Q: The target is a hemerythrin-like metal-binding protein from Sediminispirochaeta: MSLITWNSDYELGIPGIDAQHKKFVEILNTFYDQLAASDIESKTKTLLDEVLDYTLYHFIEEERFMTKMGYEKLEEHKRLHEEIRGKIQAFRTSMDEGKLVMSMKITSELKDWIKNHILIEDKKYAEKYLQTQQ

The starting binder is a nanobody: QVQLQESGGGLVQPGGSLRLSCSASGSTSGIDDMGWYRQALGKQRELVANIFSNGLIKYIDSVKGRFTISRDNAKNMVYLQMNSLKPEDTAVYFCNAGTFPSPPEGRYEEYWGQGTQVTVSS

A model of the two together, with the target as the first chain:
């Protein structure tokens, strides 16, 4: 069962960014499936590291894109990126310390944040980019 | 990868004009944006103008109305027409190109030219 079911609503219309979003969702779903299975701790840590690495990569690339297009709410958008990265890092730290408790609430909050970010927040800069009148 | 070659820099008097050109060669199929940055002595490199393949253009405020960026996507060329030049426009101007990665392995890549000196002396 996927944490986030990918569909065309997630597509911003910027092919490179859409590909990164799709890959990010795939990595996140793989991590979630492994965590939910409670199967192999070392594999779960490896998958979480992939989530963290891809998140950093994707946010840096997206922020560079927004800079080059002159997106006026760039700093607000960067703060949203730091917020979710902090939450994911906290999960990773708890796992390394043996204190992680996965709960429906925490999982639901992460899912909802990521969906809202792509479906609403990222569409704001995408709409500016796609207007072509600029 | 991608190689950028600038031309058109030089020395001009205040109020003068220059036209910068930049060609991109190599693995250019993924280039989405091209533009110009400048770096004055002792300062950080700053965006001057950027143009995307879809025609979206960004200028910094200090050059709006004086500089015009244009692009030939088929030739992977970008141009900067610089009019009404001021001493504060003196800098090394760098061509820049951004490639958006092909899924799933690519990274966003940024490429830089060697720079061309623009000097506006009064």
């Amino acid at each position: 069962m996927s944490l986030i079911t990918w569909n065309s609503d997630y597509e911003l219309g910027i092919p490179g960014i859409d590909a990164q979003h799709k890959k990010f969702v795939e990595i996140l779903n793989t991590f979630y499936d492994q965590l939910a299975a409670s199967d192999i701790e070392s594999k779960t840590k490896t998958l979480l590291d992939e989530v963290l690495d891809y998140t950093l990569y994707h946010f840096i690339e997206e922020e560079r894109f927004m800079t080059k297009m002159g997106y006026e709410k760039l700093e607000e958008h960067k703060r949203l990126h730091e917020e979710i990265r902090g939450k994911i890092q906290a999960f990773r730290t708890s796992m390394d310390e043996g204190k992680l408790v996965m709960s429906m609430k925490i999982t639901s909050e992460l899912k909802d944040w990521i969906k809202n970010h792509i479906l609403i927040e990222d569409k704001k800069y995408a709409e500016k980019y796609l207007q072509t009148q600029q | 990868q991608v190689q950028l070659q600038e031309s058109g820099g030089g020395l001009v008097q205040p109020g003068g004009s220059l036209r910068l050109s930049c060609s991109a060669s190599g693995s250019t199929s993924g280039i989405d944006d091209m533009g110009w940055y400048r770096q004055a002595l002792g300062k950080q490199r700053e965006l001057v103008a950027n143009i995307f393949s879809n025609g979206l253009i960004k200028y910094i405020d200090s050059v709006k109305g004086r500089f015009t960026i244009s692009r030939d996507n088929a030739k992977n060329m970008v141009y900067l027409q610089m009019n009404s030049l001021k001493p504060e426009d003196t800098a090394v101007y760098f061509c820049n190109a951004g490639t958006f990665p092909s899924p799933p392995e690519g990274r966003y890549e940024e490429y830089w030219g060697q720079g061309t000196q623009v000097t506006v002396s009064s």

Where do they meet?

A: On a mostly helical surface of the target, including residues 14 to 20, 61 to 70 and 128 to 134. Target Lys68 is ringed by binder Asp33, Asn50, Phe52, Asn96, Tyr108 and Glu110. Numbering is sequential along each chain, not an antibody scheme. All the complexes here are models, and every outcome is predicted from them rather than measured.

Q: The first candidate is N54L/G55S/K58R, in CDR2. Asn54 hydrogen-bonds to the backbone of target Tyr129, Gly55 has no steady partner, and Lys58 rests against target Gly70. What happens?

A: It is predicted to bind far more weakly, with no reliable placement on the target. Leucine's side chain cannot make asparagine's hydrogen bond, which may matter, but the changes cannot be separated.

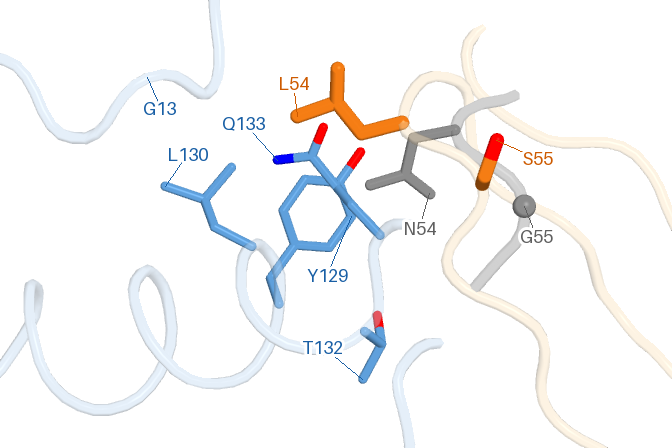
N54L and G55S near target Tyr129, Thr132 and Gln133, with old side chains gray, new ones orange and target residues blue. Only one of the repeated predictions is pictured each time, with dashes for its possible hydrogen bonds; some don't hold up in repeat predictions, and the text doesn't count them.

Q: What about F52A? This CDR2 phenylalanine touches target Phe65, Lys68, Met69 and Tyr129.

A: That is expected to hurt badly, and the model settles on no clear complex. A methyl group probably cannot fill the largely hydrophobic space the ring occupies.

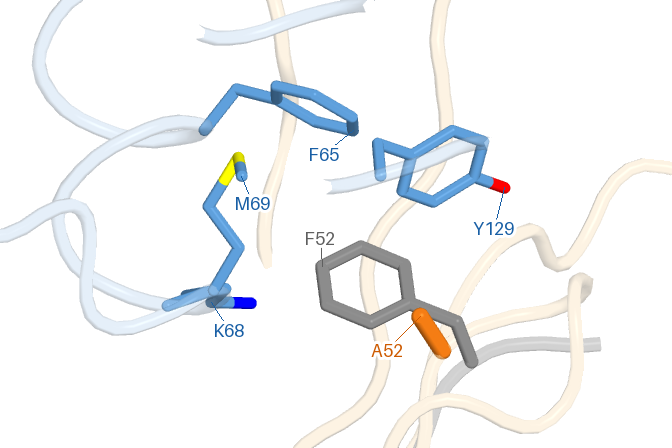
F52A laid onto the earlier pose, beside target Phe65, Lys68, Met69 and Tyr129.

Q: And F52Y/N54S/K58L, replacing that ring, the hydrogen bond donor to target Tyr129 and the lysine beside target Gly70?

A: Much weaker binding is predicted, again without a dependable pose. Tyrosine's hydroxyl may fit poorly among the nonpolar groups, though either accompanying change could be responsible.

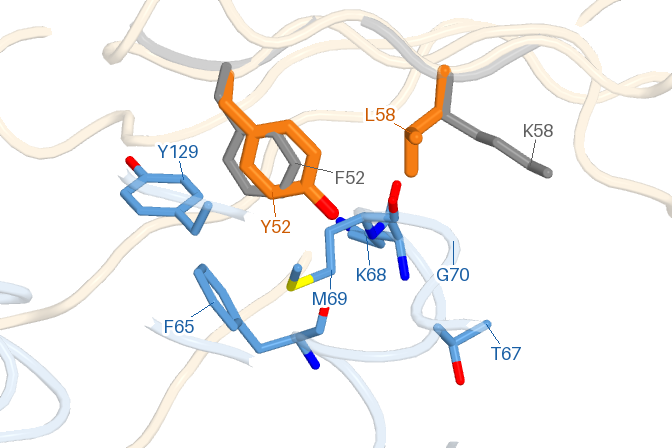
F52Y and K58L laid onto the earlier pose, near target Phe65, Met69, Gly70 and Tyr129.

Q: How does K58T fare? Lys58 contacts only target Gly70.

A: It is predicted to bind far more tightly and becomes the best design so far. Thr58 stays against Gly70 and hydrogen-bonds to the target backbone at Lys68, Met69 and Gly70, while binder Phe100 loses contact with target Gly16. A short side chain with a hydroxyl seems well suited to the backbone exposed where this helix ends.

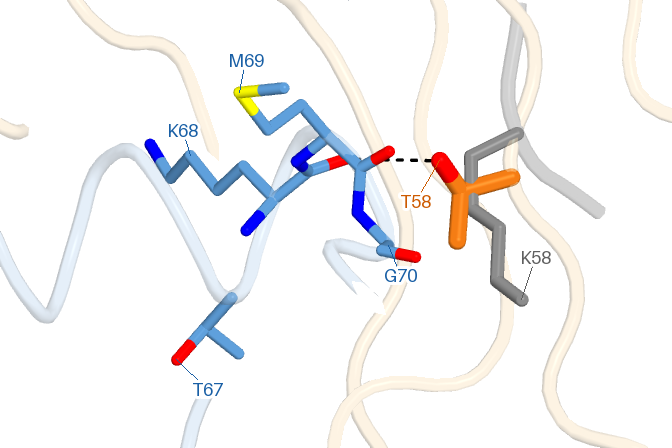
K58T beside target Thr67, Lys68, Met69 and Gly70.

Q: From there, what does N54G/L56G/T58K do? Asn54 now touches target Tyr129, Thr132 and Gln133, Leu56 lies against Met69, Tyr129 and Thr132, and Thr58 has its backbone bonds.

A: It is expected to hurt greatly, and no trustworthy pose emerges. The glycines strip away side chains and may loosen CDR2, while lysine presumably gives up what threonine gained.

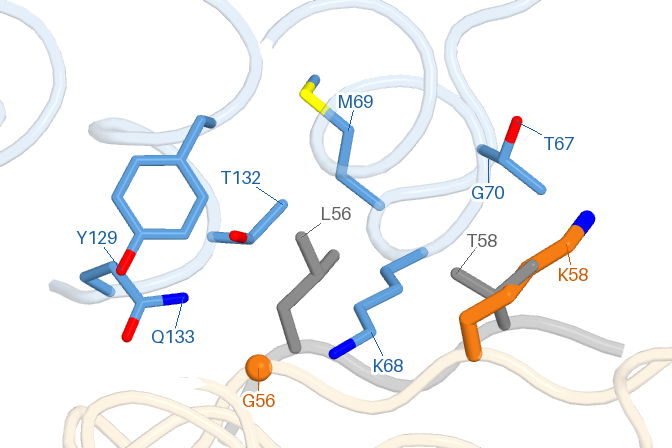
T58K and L56G near target Met69, Gly70, Tyr129 and Thr132.

Q: Consider L56G/T58L/F100D. It alters those same contacts of Leu56 and Thr58, plus Phe100 in CDR3, which sits against target Ile14 and Phe65.

A: The prediction is far weaker binding, with the placement uncertain. Lost packing, a missing hydroxyl and a charge on a hydrophobic patch are all plausible causes.

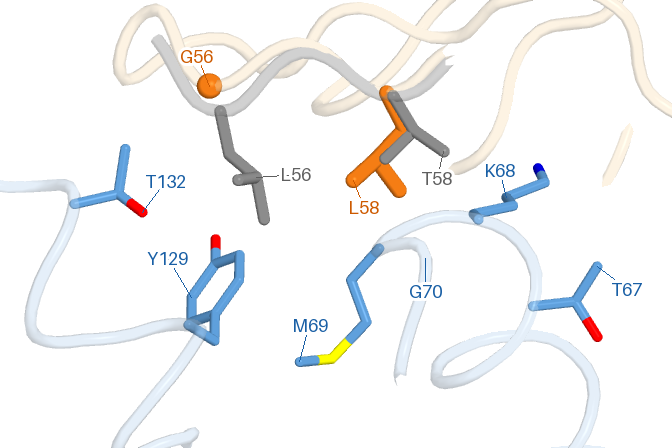
T58L and L56G laid onto the earlier pose, near target Met69, Gly70 and Tyr129.

Q: What of P104E, at a CDR3 proline with no steady target contact?

A: Predicted binding is about the same, so the proline stays. Glu104 only grazes target Ala19, probably too peripheral a contact to matter.

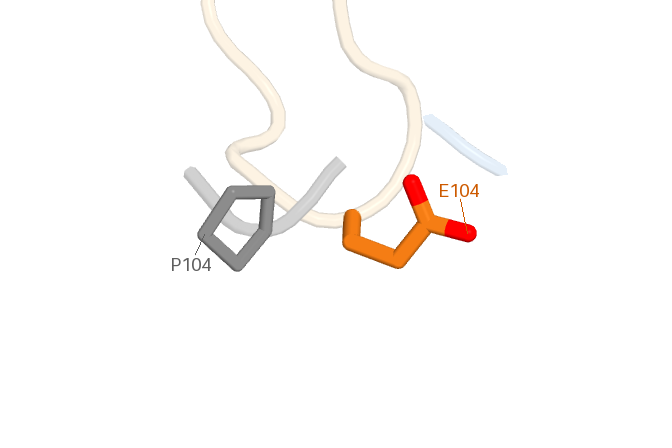
P104E, with no target residue close enough to be drawn.

Q: And Y108F? This CDR3 tyrosine leans on target Glu61 and Arg64, hydrogen-bonds to Lys68, and bonds to Glu61 through its backbone.

A: It is expected to make little difference and is not kept. Phe108 retains the backbone bond and touches target Ile17 and Glu61, while binder Glu110 adds packing against Arg64. The new contacts may offset the lost bond to Lys68.

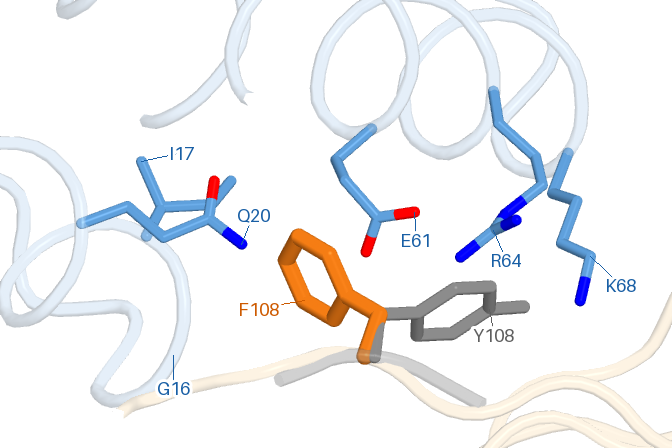
Y108F among target Ile17, Glu61, Arg64 and Lys68.

Q: Suppose it comes within F100M/Y108F/E110D. Phe100 touches target Ile14 and Phe65, Tyr108 is as before, and Glu110 forms salt bridges with target Arg64 and Lys68.

A: This candidate is predicted to bind more tightly and is now the best design so far. Met100 and Asp110 keep their predecessors' partners, Phe108 nestles against target Gly16, Ile17, Glu61, Arg64 and Phe65, and binder Pro103 reaches target Pro15. Flexible methionine and shorter aspartate may let the ring seat better, though neither is examined alone.

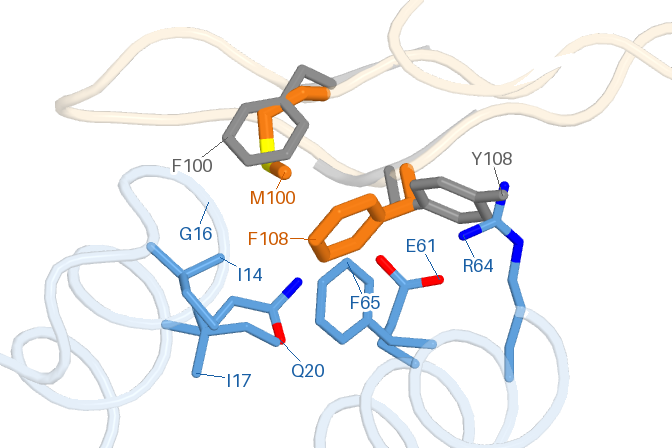
Y108F and F100M near target Ile14, Ile17, Glu61 and Phe65.

Q: What does F108Y do in this setting, with the ring between target Gly16, Ile17, Glu61, Arg64 and Phe65?

A: It is expected to hurt, so Phe108 stays. Tyr108 gains a hydrogen bond to the backbone of Ile17 but loses contact with Arg64. Burying the hydroxyl may cost more than that bond returns. Since the two rings were level earlier, the preference seems to depend on the neighboring residues.

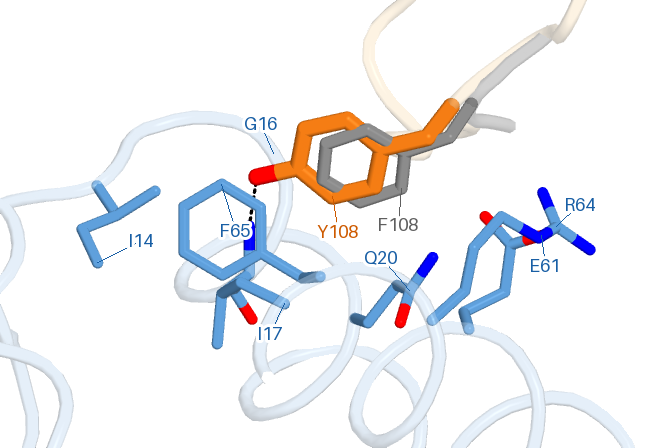
F108Y among target Gly16, Ile17, Glu61, Arg64 and Phe65.

Q: How about S53R, at a CDR2 serine with no steady partner on the target?

A: Tighter binding is predicted, making this the best design so far. Arg53 has no steady partner either, and binder Asn54 stops packing against target Tyr129. The contacts do not explain the gain.

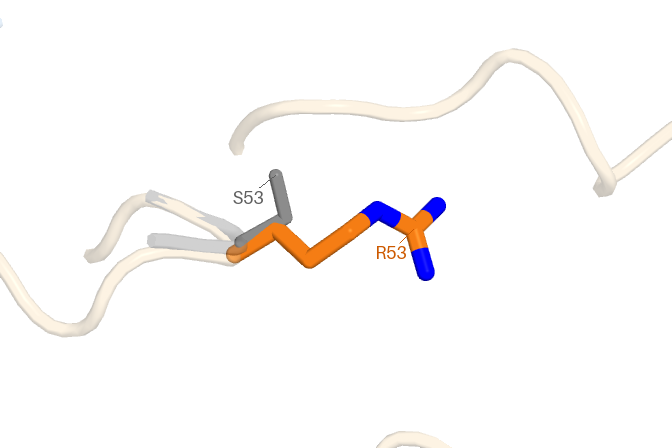
S53R, with no target residue near enough to be shown.

Q: What follows from P104D, now that Pro104 just brushes target Ala19?

A: It is predicted to bind more weakly and is dropped. Asp104 has no lasting contact, and binder Asn54 regains packing with target Tyr129 but loses a hydrogen bond to Thr132. The cause is unclear, especially as glutamate was neutral here in an earlier design.

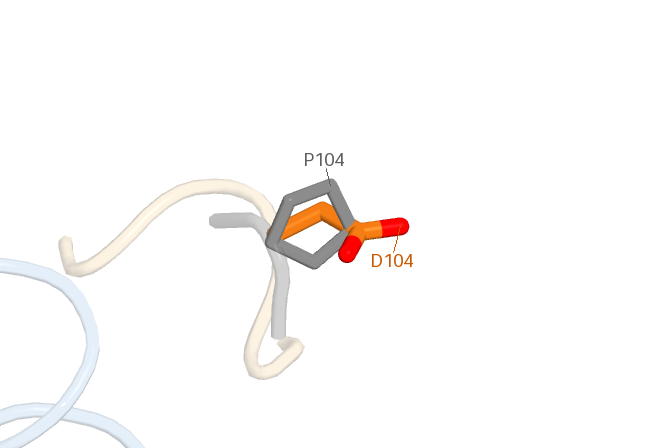
P104D, with no target residue within drawing range.

Q: Take T58K/M100F/D110E. Thr58 bonds to the target backbone at residues 68 to 70, Met100 touches target Ile14, Pro15 and Phe65, and Asp110 pairs with Arg64 and Lys68.

A: These reversions are expected to hurt a great deal. Lys58 merely touches Gly70 and Phe100 misses Phe65, although Glu110 keeps the salt bridges. Binder Asn54 also loses its bond to Thr132, and Phe108 its contact with Gly16. Given the effect of K58T alone, the missing threonine is probably a major cause.

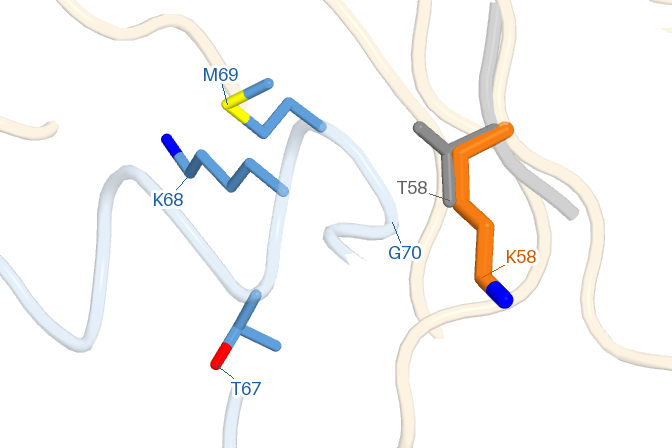
T58K next to target Thr67, Lys68, Met69 and Gly70.

Q: And R53P/L56Q/F108H? Arg53 has no steady contact, Leu56 meets target Met69, Tyr129 and Thr132, and Phe108 meets Gly16, Ile17, Glu61 and Phe65.

A: That candidate is predicted to bind much more weakly. Pro53 has no steady partner, Gln56 bonds to the backbone of Met69, and His108 bonds to Glu61 but leaves Gly16, Ile17 and Phe65. Among other shifts, binder Asp33 gains a salt bridge to Arg64 while Asp32 loses its bond to Tyr129. The new polar contacts may not repay the lost hydrophobic ones, and proline could distort CDR2.

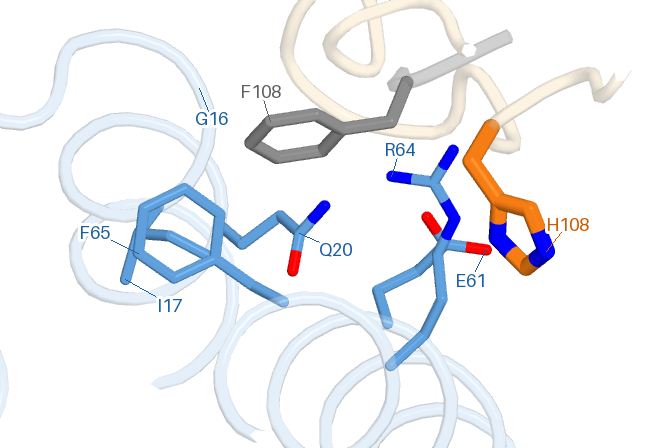
F108H among target Gly16, Ile17, Glu61, Arg64 and Phe65.

Q: What about D32I/N50L/N54S? Asp32 in CDR1 hydrogen-bonds to target Tyr129, Asn50 touches Lys68, and Asn54 bonds to Thr132 and the backbone of Tyr129.

A: Far weaker binding is expected. The pose shifts, and although Leu50 still touches Lys68, neither Ile32 nor Ser54 holds a steady contact. Losing the polar anchors around Tyr129 is a likely reason, but no change is isolated.

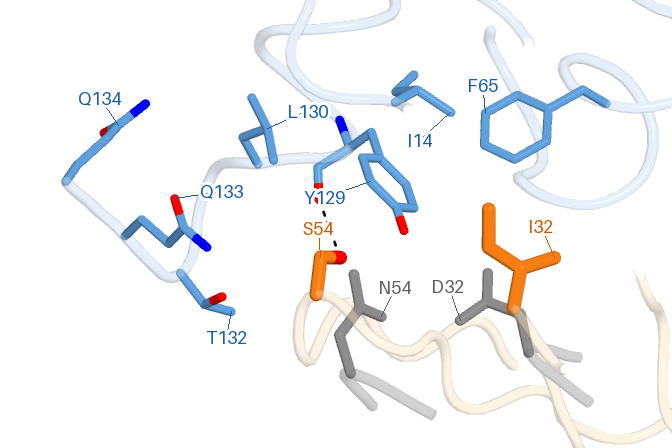
N54S and D32I near target Tyr129, Thr132 and Gln133.

Q: Which design comes out best overall?

A: The one carrying S53R/K58T/F100M/Y108F/E110D, which is predicted to bind far more tightly than the start, with a confidently modeled interface: QVQLQESGGGLVQPGGSLRLSCSASGSTSGIDDMGWYRQALGKQRELVANIFRNGLITYIDSVKGRFTISRDNAKNMVYLQMNSLKPEDTAVYFCNAGTMPSPPEGRFEDYWGQGTQVTVSS

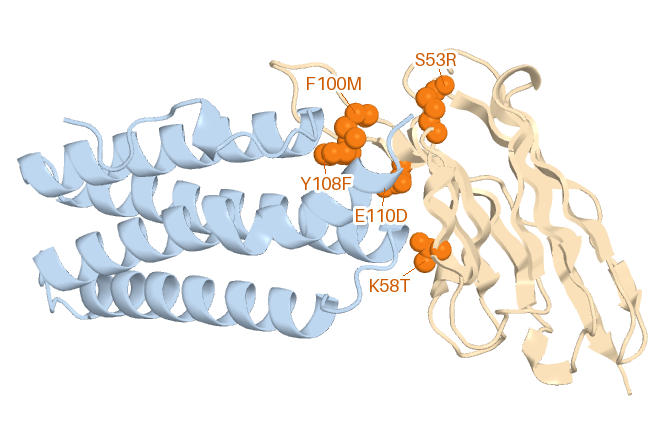
The whole final complex, with the target pale blue, the binder pale orange and side chains that differ from the start as orange spheres.

Q: So what does this target want from a binder?

A: The predictions most clearly favor Phe52 against target Phe65, Met69 and Tyr129, and a small hydroxyl side chain, Thr58, at the backbone of target residues 68 to 70. They favor hydrophobic Met100 and Phe108 over target Ile14, Ile17 and Phe65, with Phe108 preferred to tyrosine alongside Met100 and Asp110. Arg53 is favored too, for no evident reason.

The best model also sets acidic Asp33 and Asp110 against target Lys68, with Asp110 reaching Arg64, and surrounds target Tyr129 with polar Asp32 and Asn54 and nonpolar Leu56. None of these is changed alone, so their individual worth is less certain.

The predictions argue against alanine at 52, lysine at 58 and aspartate at 104. More tentatively, they disfavor replacing Asn54 or putting polar side chains at 56, 100 and 108, where an added hydrogen bond is no guarantee of tighter predicted binding.